# Side-chain substitutions in a minibinder against a YceI-like protein

An arginine projecting from a loop is the most distinctive residue of this site on the lipid/polyisoprenoid-binding YceI-like domain-containing protein from Flavobacterium. A 63-residue minibinder surrounds it with both backbone and side chains. All structures and binding effects described here are computed, not measured.

Target sequence: MATTKWIIDPIHSEVTFRVKHMMFTNLSGRFSSFDVNIITEDDDFSKAVIEFYVDAGSVDTRSPDRDNHLKSADFFNVEKYPKITFKVSSFTKVDNENYELAGDLTIRDVTKFVKLPAQFSGLMTDPWGTTKVGINIFGEVDRNDWGLKWNSPLDNGGFLLSDIVKFDIEIQLVRQ

Starting binder: QYPNLKGMTPAEIMRLFKEAEESDSEEARRVLDLFYRRFMEFRRQNPNGKISLEKFLRFMASQ

Modelled complex:
């Protein structure tokens, strides 16, 4: 039995999200600072310890003033809650490369259990002898479930922002 | 340098915004920031009311 730690490759990893804006367009954003703790026995990810951490203050929506608003108490309140965390309790194969990650997602002071579809690449060795894996998570959440309720009603019966936030997380990990 | 929006139709302004959302260029970032700043200015003028998209786009075109 071999205990292995896996470290994120930040150059080849990305945390992105999008939300409907003005009922017709997508507002896209990313977090530029994040990390993950992954520990396996015998390279077996099905029983791995998996914990994701995202620095909420690293949000980038390509508008500095909007980013400051997202960091305020109207949204993430990063001075009080600097991290978004996802602590995985199960990583289950569905078929082929398709998996389900289940665990506790914490945004601000609210923790909710979620099940997220994921893809897992398996172990791959690059030309320099480095063993890597890829984990991709594609999902959505209702931001109201975490108390992120800021919005502006429109005179056409709609709202500035949708409740559903879609995210696309691409993580590469290097075996230590 | 924000683009000059005077005289643009609402449809032209929305197209500019959509194109900016689909780009990573420096110009796109300035367009997105301009839209956010103008929207928040406009919202402050009507803090308890519903936002008229038509009036907002005319506000954008008048700046």
């Amino acid at each position: 039995m071999a205990t292995t730690k896996w470290i994120i490759d930040p150059i080849h990893s990305e945390v992105t999200f999008r939300v409907k804006h003005m009922m017709f367009t997508n507002l896209s954003g990313r977090f530029s600072s994040f990390d993950v703790n992954i520990i396996t026995e015998d390279d077996d990810f099905s029983k791995a310890v998996i914990e994701f951490y995202v620095d909420a203050g690293s949000v980038d929506t390509r508008s500095p003033d909007r980013d400051n608003h997202l960091k305020s108490a109207d949204f993430f309140n990063v001075e009080k809650y600097p991290k978004i965390t996802f602590k995985v309790s199960s990583f289950t194969k569905v078929d082929n490369e398709n998996y389900e990650l289940a665990g506790d997602l914490t945004i601000r002071d609210v923790t909710k259990f979620v099940k997220l579809p994921a893809q897992f690449s398996g172990l791959m060795t690059d030309p320099w002898g480095t063993t890597k894996v890829g984990i991709n998570i594609f999902g959505e959440v209702d931001r109201n479930d975490w108390g992120l309720k800021w919005n502006s009603p429109l005179d056409n019966g709609g709202f500035l922002l949708s409740d559903i936030v879609k995210f696309d997380i691409e993580i590469q990990l290097v075996r230590q | 340098q924000y683009p000059n929006l005077k005289g643009m139709t609402p449809a032209e302004i929305m197209r500019l915004f959509k194109e900016a959302e689909e780009s990573d260029s420096e110009e796109a970032r300035r367009v997105l920031d301009l839209f956010y700043r103008r929207f928040m200015e406009f919202r402050r003028q009507n803090p308890n009311g519903k936002i008229s998209l038509e009036k907002f786009l005319r506000f954008m075109a008048s700046q």

Target Arg62 hydrogen-bonds to the binder's backbone at the end of helix 1. Helix 2 runs past target Asp65 and His69 toward Trp150, the following loop pairs with target Pro153 and Asp155, and helix 3 covers target Met22. Each variant is compared with its parent, the best design so far.

## E21F and R37Y

As a result of E21F and R37Y, predicted affinity falls sharply. In the parent, binder Glu21 hydrogen-bonds through its backbone to target Arg62, and binder Arg37 forms a salt bridge with target Asp65. The variant cannot be placed reliably. Aromatic rings may suit these charged surroundings poorly, but their effects are not separated.

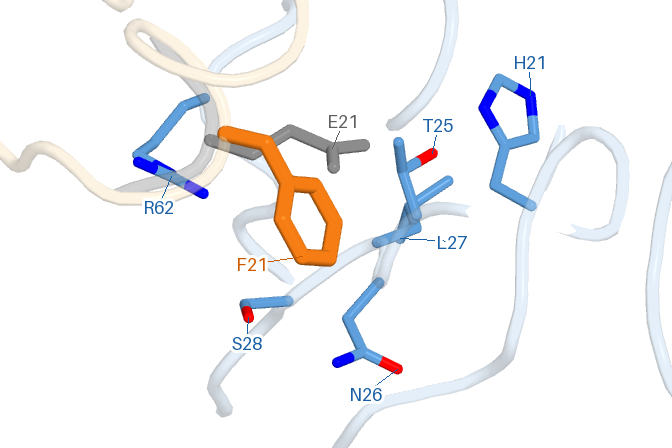
E21F laid onto the parent's pose, with the old side chain gray, the new one orange, and target residues including Thr25 and Arg62 blue. Throughout, dashed lines are the polar contacts of just the one model drawn; a bond that most other predictions lack is treated as absent in the text.

## E21T and I51Y

Placed in the parent, E21T and I51Y shift modelled binding very unfavorably. Binder Ile51 originally rests against target Leu154 while its backbone pairs with target Pro153 and Asp155. A bulkier tyrosine could disturb that pairing, although the variant's pose is uncertain and the loss of binder Glu21 may contribute.

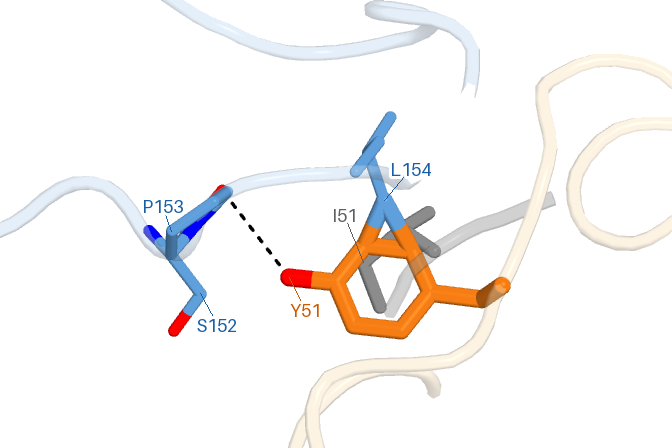
I51Y beside target Ser152, Pro153 and Leu154.

## F39Y and F56G

Predicted engagement of the target by the F39Y/F56G variant wanes severely. The parent's Phe39 contacts target Ser152 and Leu160, and its Phe56 covers target Met22. No dependable pose emerges. Glycine removes a nonpolar ring and tends to destabilize helices, while tyrosine adds a hydroxyl near a leucine, so either could be costly.

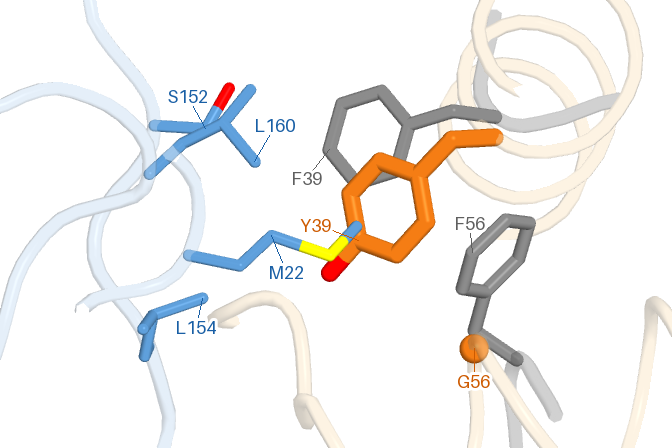
F39Y and F56G with target Met22, Ser152, Leu154 and Leu160.

## D24N

The takeaway for D24N is that computed binding holds about steady. This binder loop residue only grazes target Arg62, as either aspartate or asparagine, so its charge appears to contribute little. The parent is retained.

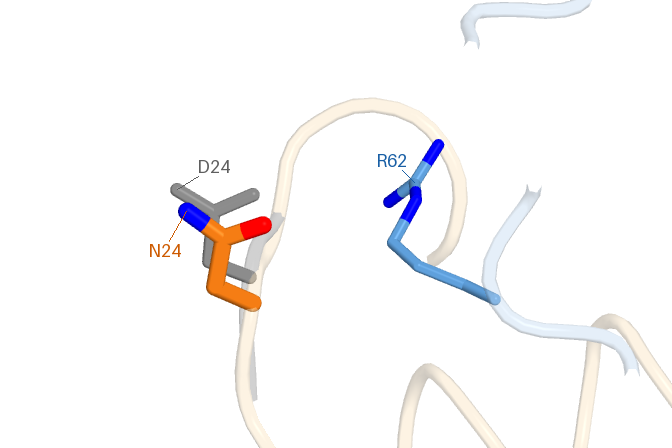
D24N near target Arg62.

## R43Y

With R43Y, the binder is predicted to hold the target less firmly. Binder Arg43 lies against target Trp150 and hydrogen-bonds to target Ser152. Tyrosine keeps the tryptophan contact but not the hydrogen bond, and binder Met40 loses touch with Trp150. A new contact between binder Ile51 and Ser152 apparently does not compensate.

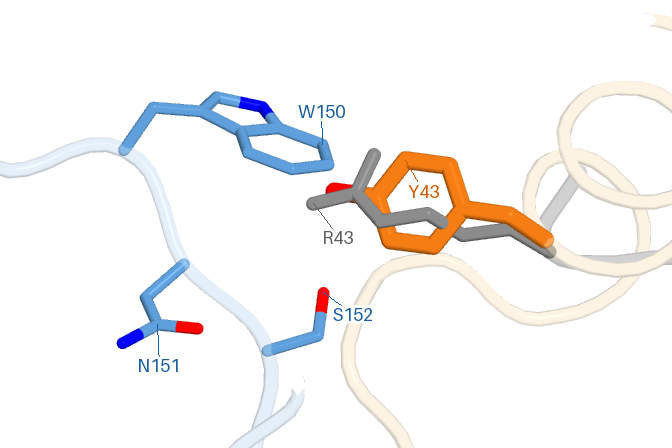
R43Y beside target Trp150, Asn151 and Ser152.

## E21V and F56K

As a result of E21V and F56K, much of the expected affinity is lost. Lysine puts a charge where binder Phe56 meets target Met22, and valine, a poor helix former, enters where the binder's backbone bonds to target Arg62. Both are plausible causes, but the variant has no trustworthy pose to inspect.

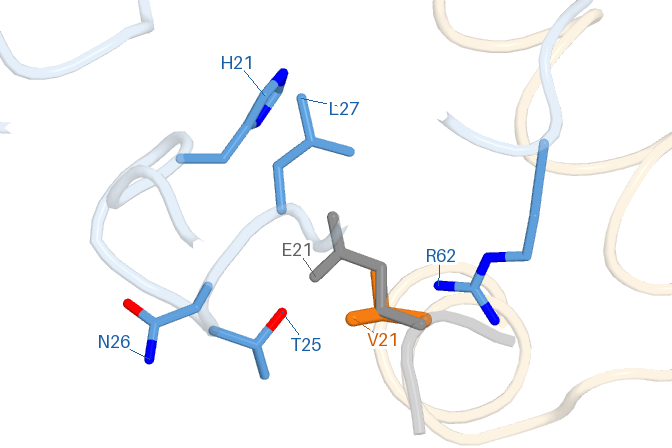
E21V near target Thr25, Leu27 and Arg62.

## F56E

F56E, when placed in the parent, shifts predicted binding unfavorably. The new contacts are unresolved, but this substitution isolates binder position 56. The flexible, nonpolar side chain of target Met22 probably makes a better partner for a phenyl ring than for a carboxylate, which is costly to withdraw from water.

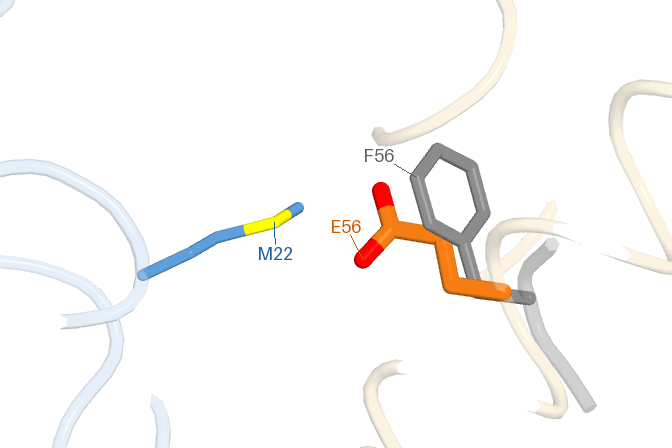
F56E beside target Met22.

## E21D

Modelled engagement by the E21D variant persists essentially unchanged. Aspartate keeps the backbone hydrogen bond to target Arg62, adds a salt bridge to it, touches target Leu27 and hydrogen-bonds to target Ser28. Binder Met14 also reaches target Phe24. These added contacts do not explain the neutral outcome, and the substitution is not kept.

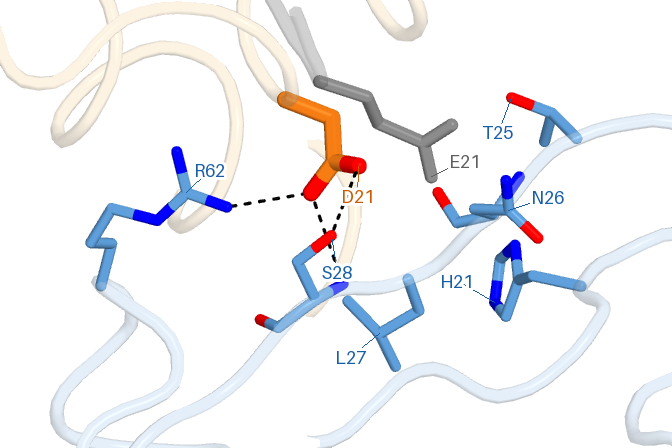
E21D with target Leu27, Ser28 and Arg62.

## Y36I

For Y36I, the finding is that predicted binding deteriorates greatly. Binder Tyr36 lies across target Asp65, Arg66 and His69 and hydrogen-bonds to the histidine. The variant's placement is uncertain, but isoleucine, shorter and without a hydroxyl, probably cannot cover this polar helix in the same way.

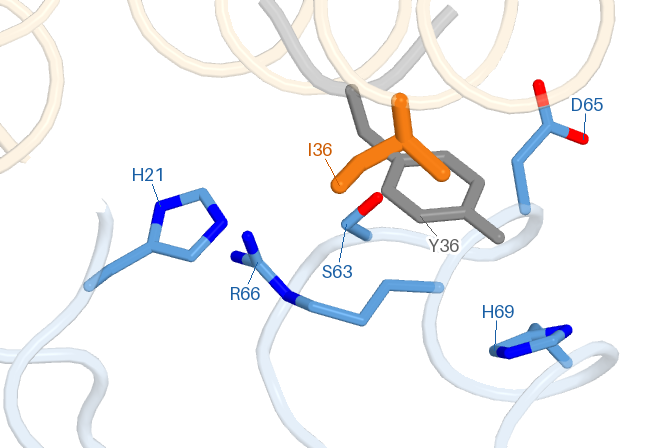
Y36I facing target Asp65, Arg66 and His69.

## D33K

With D33K, the binder is expected to grip the target less firmly. Binder Asp33 hydrogen-bonds to target Ser63 and touches Pro64, but sits near the like charge of target Asp65. Lysine would remove that repulsion, yet gives no reliable pose. Its long side chain may fit poorly where a short one meets Ser63.

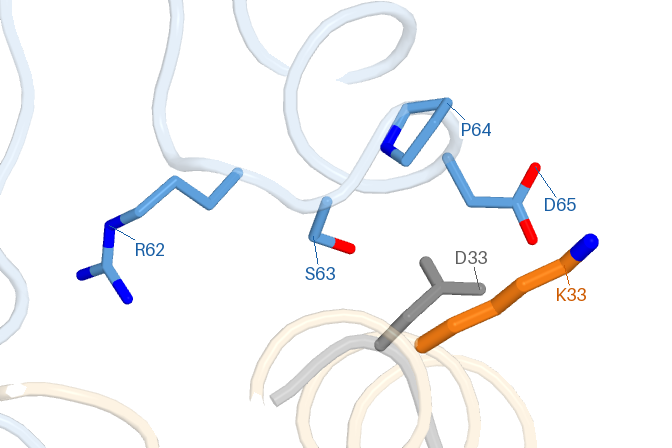
D33K beside target Ser63, Pro64 and Asp65.

## R43H

As a result of R43H, computed affinity declines. Histidine preserves the hydrogen bond to target Ser152, but both it and binder Met40 lose contact with target Trp150, suggesting that the bond alone is insufficient. Elsewhere, binder Met14 and Ile51 gain contact with target Phe24 and Ser152, respectively, while binder Phe17 leaves target His21.

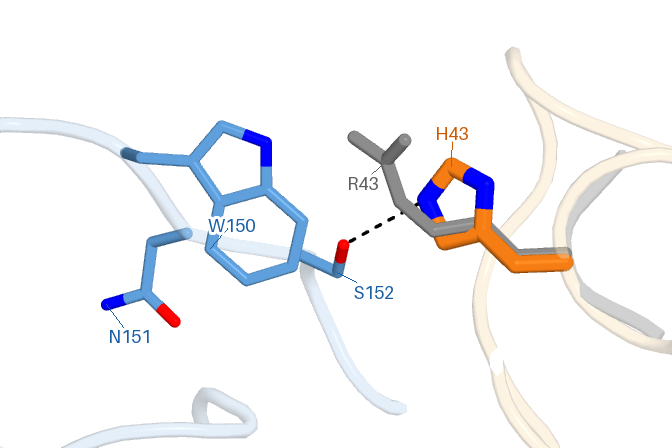
R43H beside target Trp150, Asn151 and Ser152.

## R29E and S52Y

Introduced together, R29E and S52Y shift predicted binding strongly for the worse. Binder Arg29 forms a salt bridge with target Asp60, and binder Ser52 hydrogen-bonds to target Asp155. Glutamate would face a like charge and tyrosine could crowd the loop, though no firm pose is available to support either inference.

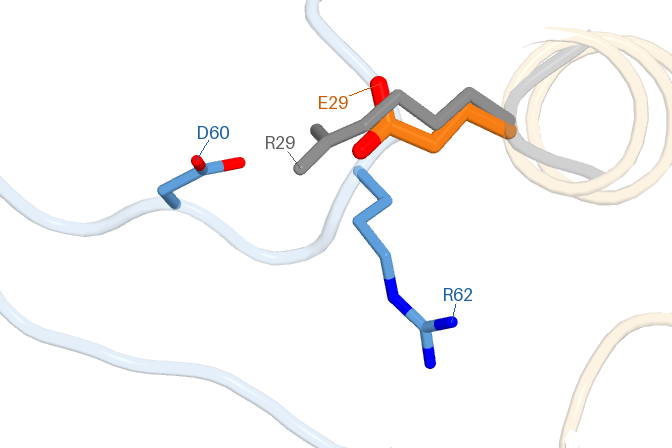
R29E laid onto the parent's pose, near target Asp60 and Arg62.

## E21L and M40F

Computed engagement by the E21L/M40F variant drops steeply. Leucine removes the binder's negative charge near target Arg62, while phenylalanine replaces the flexible binder Met40 against target Trp150 with a rigid ring. The resulting complex is poorly defined, and neither substitution can be singled out.

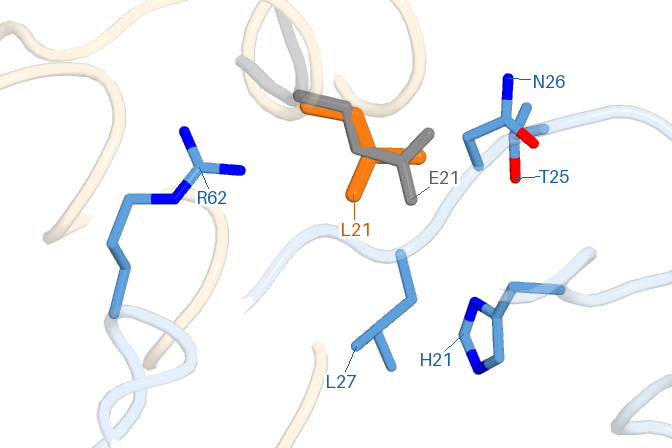
E21L laid onto the parent's pose, near target Thr25, Leu27 and Arg62.

## R37D and R43E

The takeaway for R37D with R43E is that modelled binding deteriorates sharply. The parent's Arg37 pairs with target Asp65, and its Arg43 engages target Trp150 and Ser152. No credible pose remains, possibly because a salt bridge becomes a repulsion while the tryptophan loses its cationic partner.

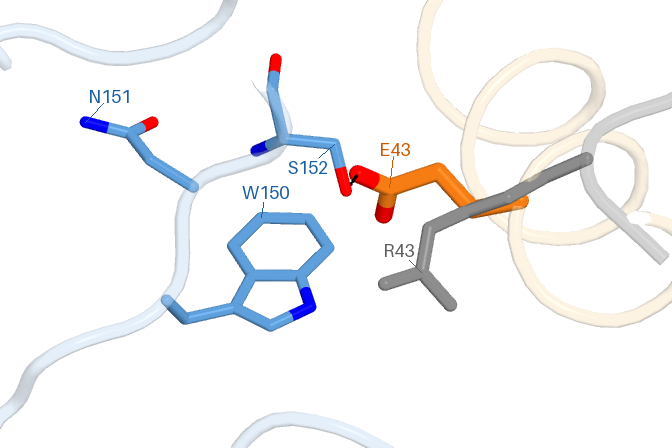
R43E beside target Trp150, Asn151 and Ser152.

## K50L and F56L

With K50L and F56L, the binder's predicted hold loosens. Binder Lys50 runs along target Pro153, Leu154 and Asp155, and binder Phe56 meets target Met22. The variant's contacts are uncertain. Leucine offers no positive charge near Asp155 and less surface for Met22, and either may matter.

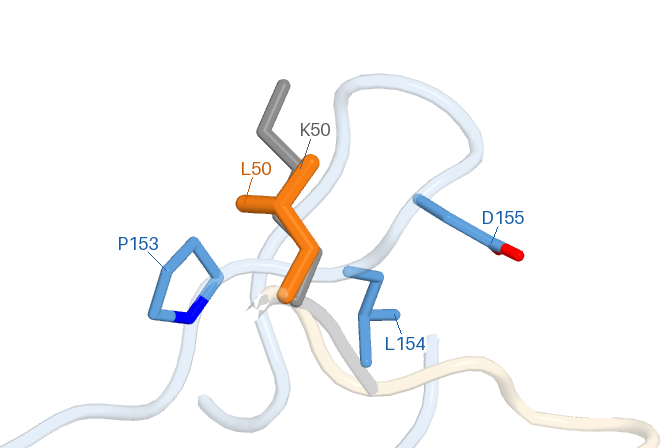
K50L alongside target Pro153, Leu154 and Asp155.

## D33N

As a result of D33N, predicted affinity rises greatly. Asparagine retains the hydrogen bond to target Ser63 and the contact with Pro64, and now hydrogen-bonds to both the side chain and backbone of target Asp65. Binder Phe17 loses contact with target His21.

The likely explanation is that a neutral amide replaces repulsion with hydrogen bonding while preserving aspartate's size and shape, which lysine does not. This variant becomes the parent.

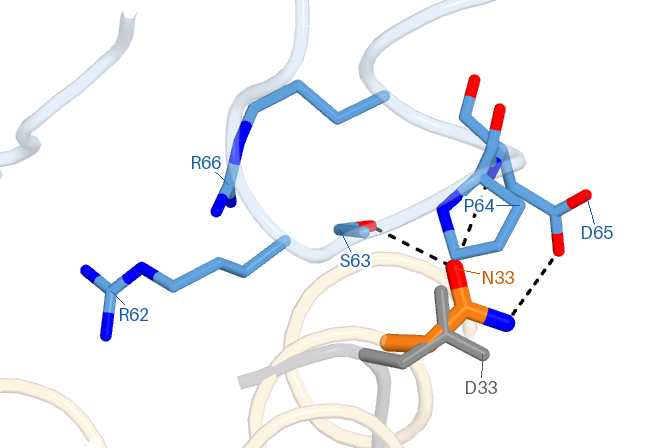
D33N with target Ser63, Pro64 and Asp65.

## R43M

R43M, when placed in the new parent, shifts computed binding unfavorably. Methionine still touches target Trp150 but loses the hydrogen bond to target Ser152, and binder Met40 again parts from the tryptophan. Binder Ile51 gains contact with target Ser152 and Leu160. Taken with tyrosine and histidine, this suggests that arginine suits the position because it both covers Trp150 and bonds to Ser152.

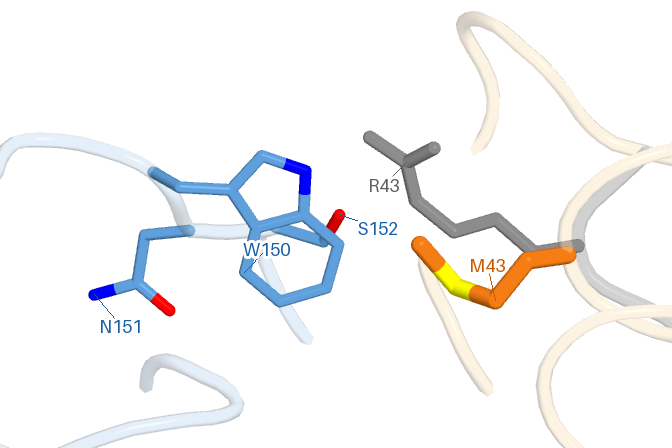
R43M beside target Trp150, Asn151 and Ser152.

## M14I and F39L

Predicted engagement by the M14I/F39L variant intensifies. In the current parent, binder Met14 touches target Phe24, and binder Phe39 touches target Met22 and Leu160. Ile14 keeps the Phe24 contact, whereas Leu39 keeps only Leu160. Elsewhere, binder Lys18 meets Phe24, binder Glu21 gains a salt bridge with target Arg66, and binder Ile51 reaches target Ser152.

The more compact side chains may let the binder settle differently, although neither can be credited alone. Both are carried forward.

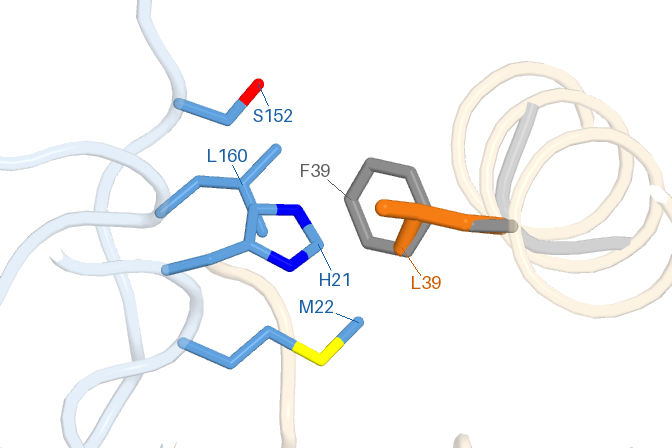
F39L near target His21, Met22, Ser152 and Leu160.

## E21R and R43I

With E21R and R43I, the binder holds the target less firmly in the prediction. Binder Arg21 keeps the backbone bond to target Arg62, but exchanges glutamate's salt bridges with target Arg62 and Arg66 for hydrogen bonds to target Thr25 and the Phe24 backbone. Binder Ile43 only brushes target Trp150, Ser152 and Leu160.

Binder Ile14 and Lys18 leave target Phe24 as binder Phe35 reaches it, and binder Ile51 adds contacts with target Met23 and Leu160. The losses appear to outweigh the gains, and the parent is retained.

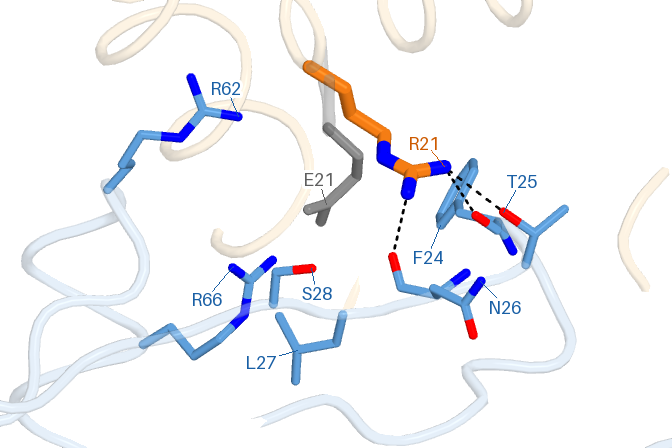
E21R with target Phe24, Thr25, Arg62 and Arg66.

## The design carrying M14I, D33N and F39L

The best design overall combines M14I, D33N and F39L. Its interface is modelled with confidence, and it is predicted to bind far better than the starting design.

Final binder: QYPNLKGMTPAEIIRLFKEAEESDSEEARRVLNLFYRRLMEFRRQNPNGKISLEKFLRFMASQ

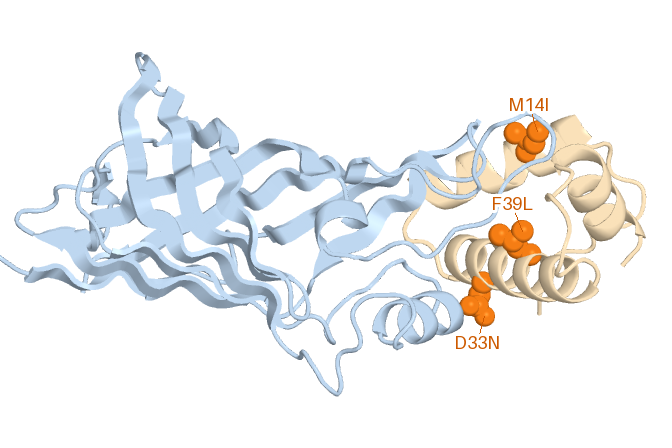
The final complex, with the target pale blue, the binder pale orange, and the M14I, D33N and F39L side chains as orange spheres.

## What the predictions favor

Along the target's polar stretch, the predictions favor a short, neutral hydrogen-bonding side chain at binder position 33, where asparagine serves both target Ser63 and Asp65. They also favor binder Tyr36 against target His69. The modelled interface pairs binder Arg29 and Arg37 with target Asp60 and Asp65, and an acid at binder position 21 with target Arg62, though these charges are removed only in paired substitutions.

At target Trp150 and Ser152, binder Arg43 is preferred to every replacement tried, with binder Met40 alongside and binder residues 50 to 52 following the adjacent target loop. Nonpolar side chains complete the interface: binder Phe56 against target Met22 and, as a pair, binder Ile14 and Leu39 against target Phe24 and Leu160.

In the binder, the predictions argue against aspartate or lysine at position 33, a charge at position 56, trading Tyr36 for isoleucine, and any side chain at position 43 that supplies only the packing or only the hydrogen bond.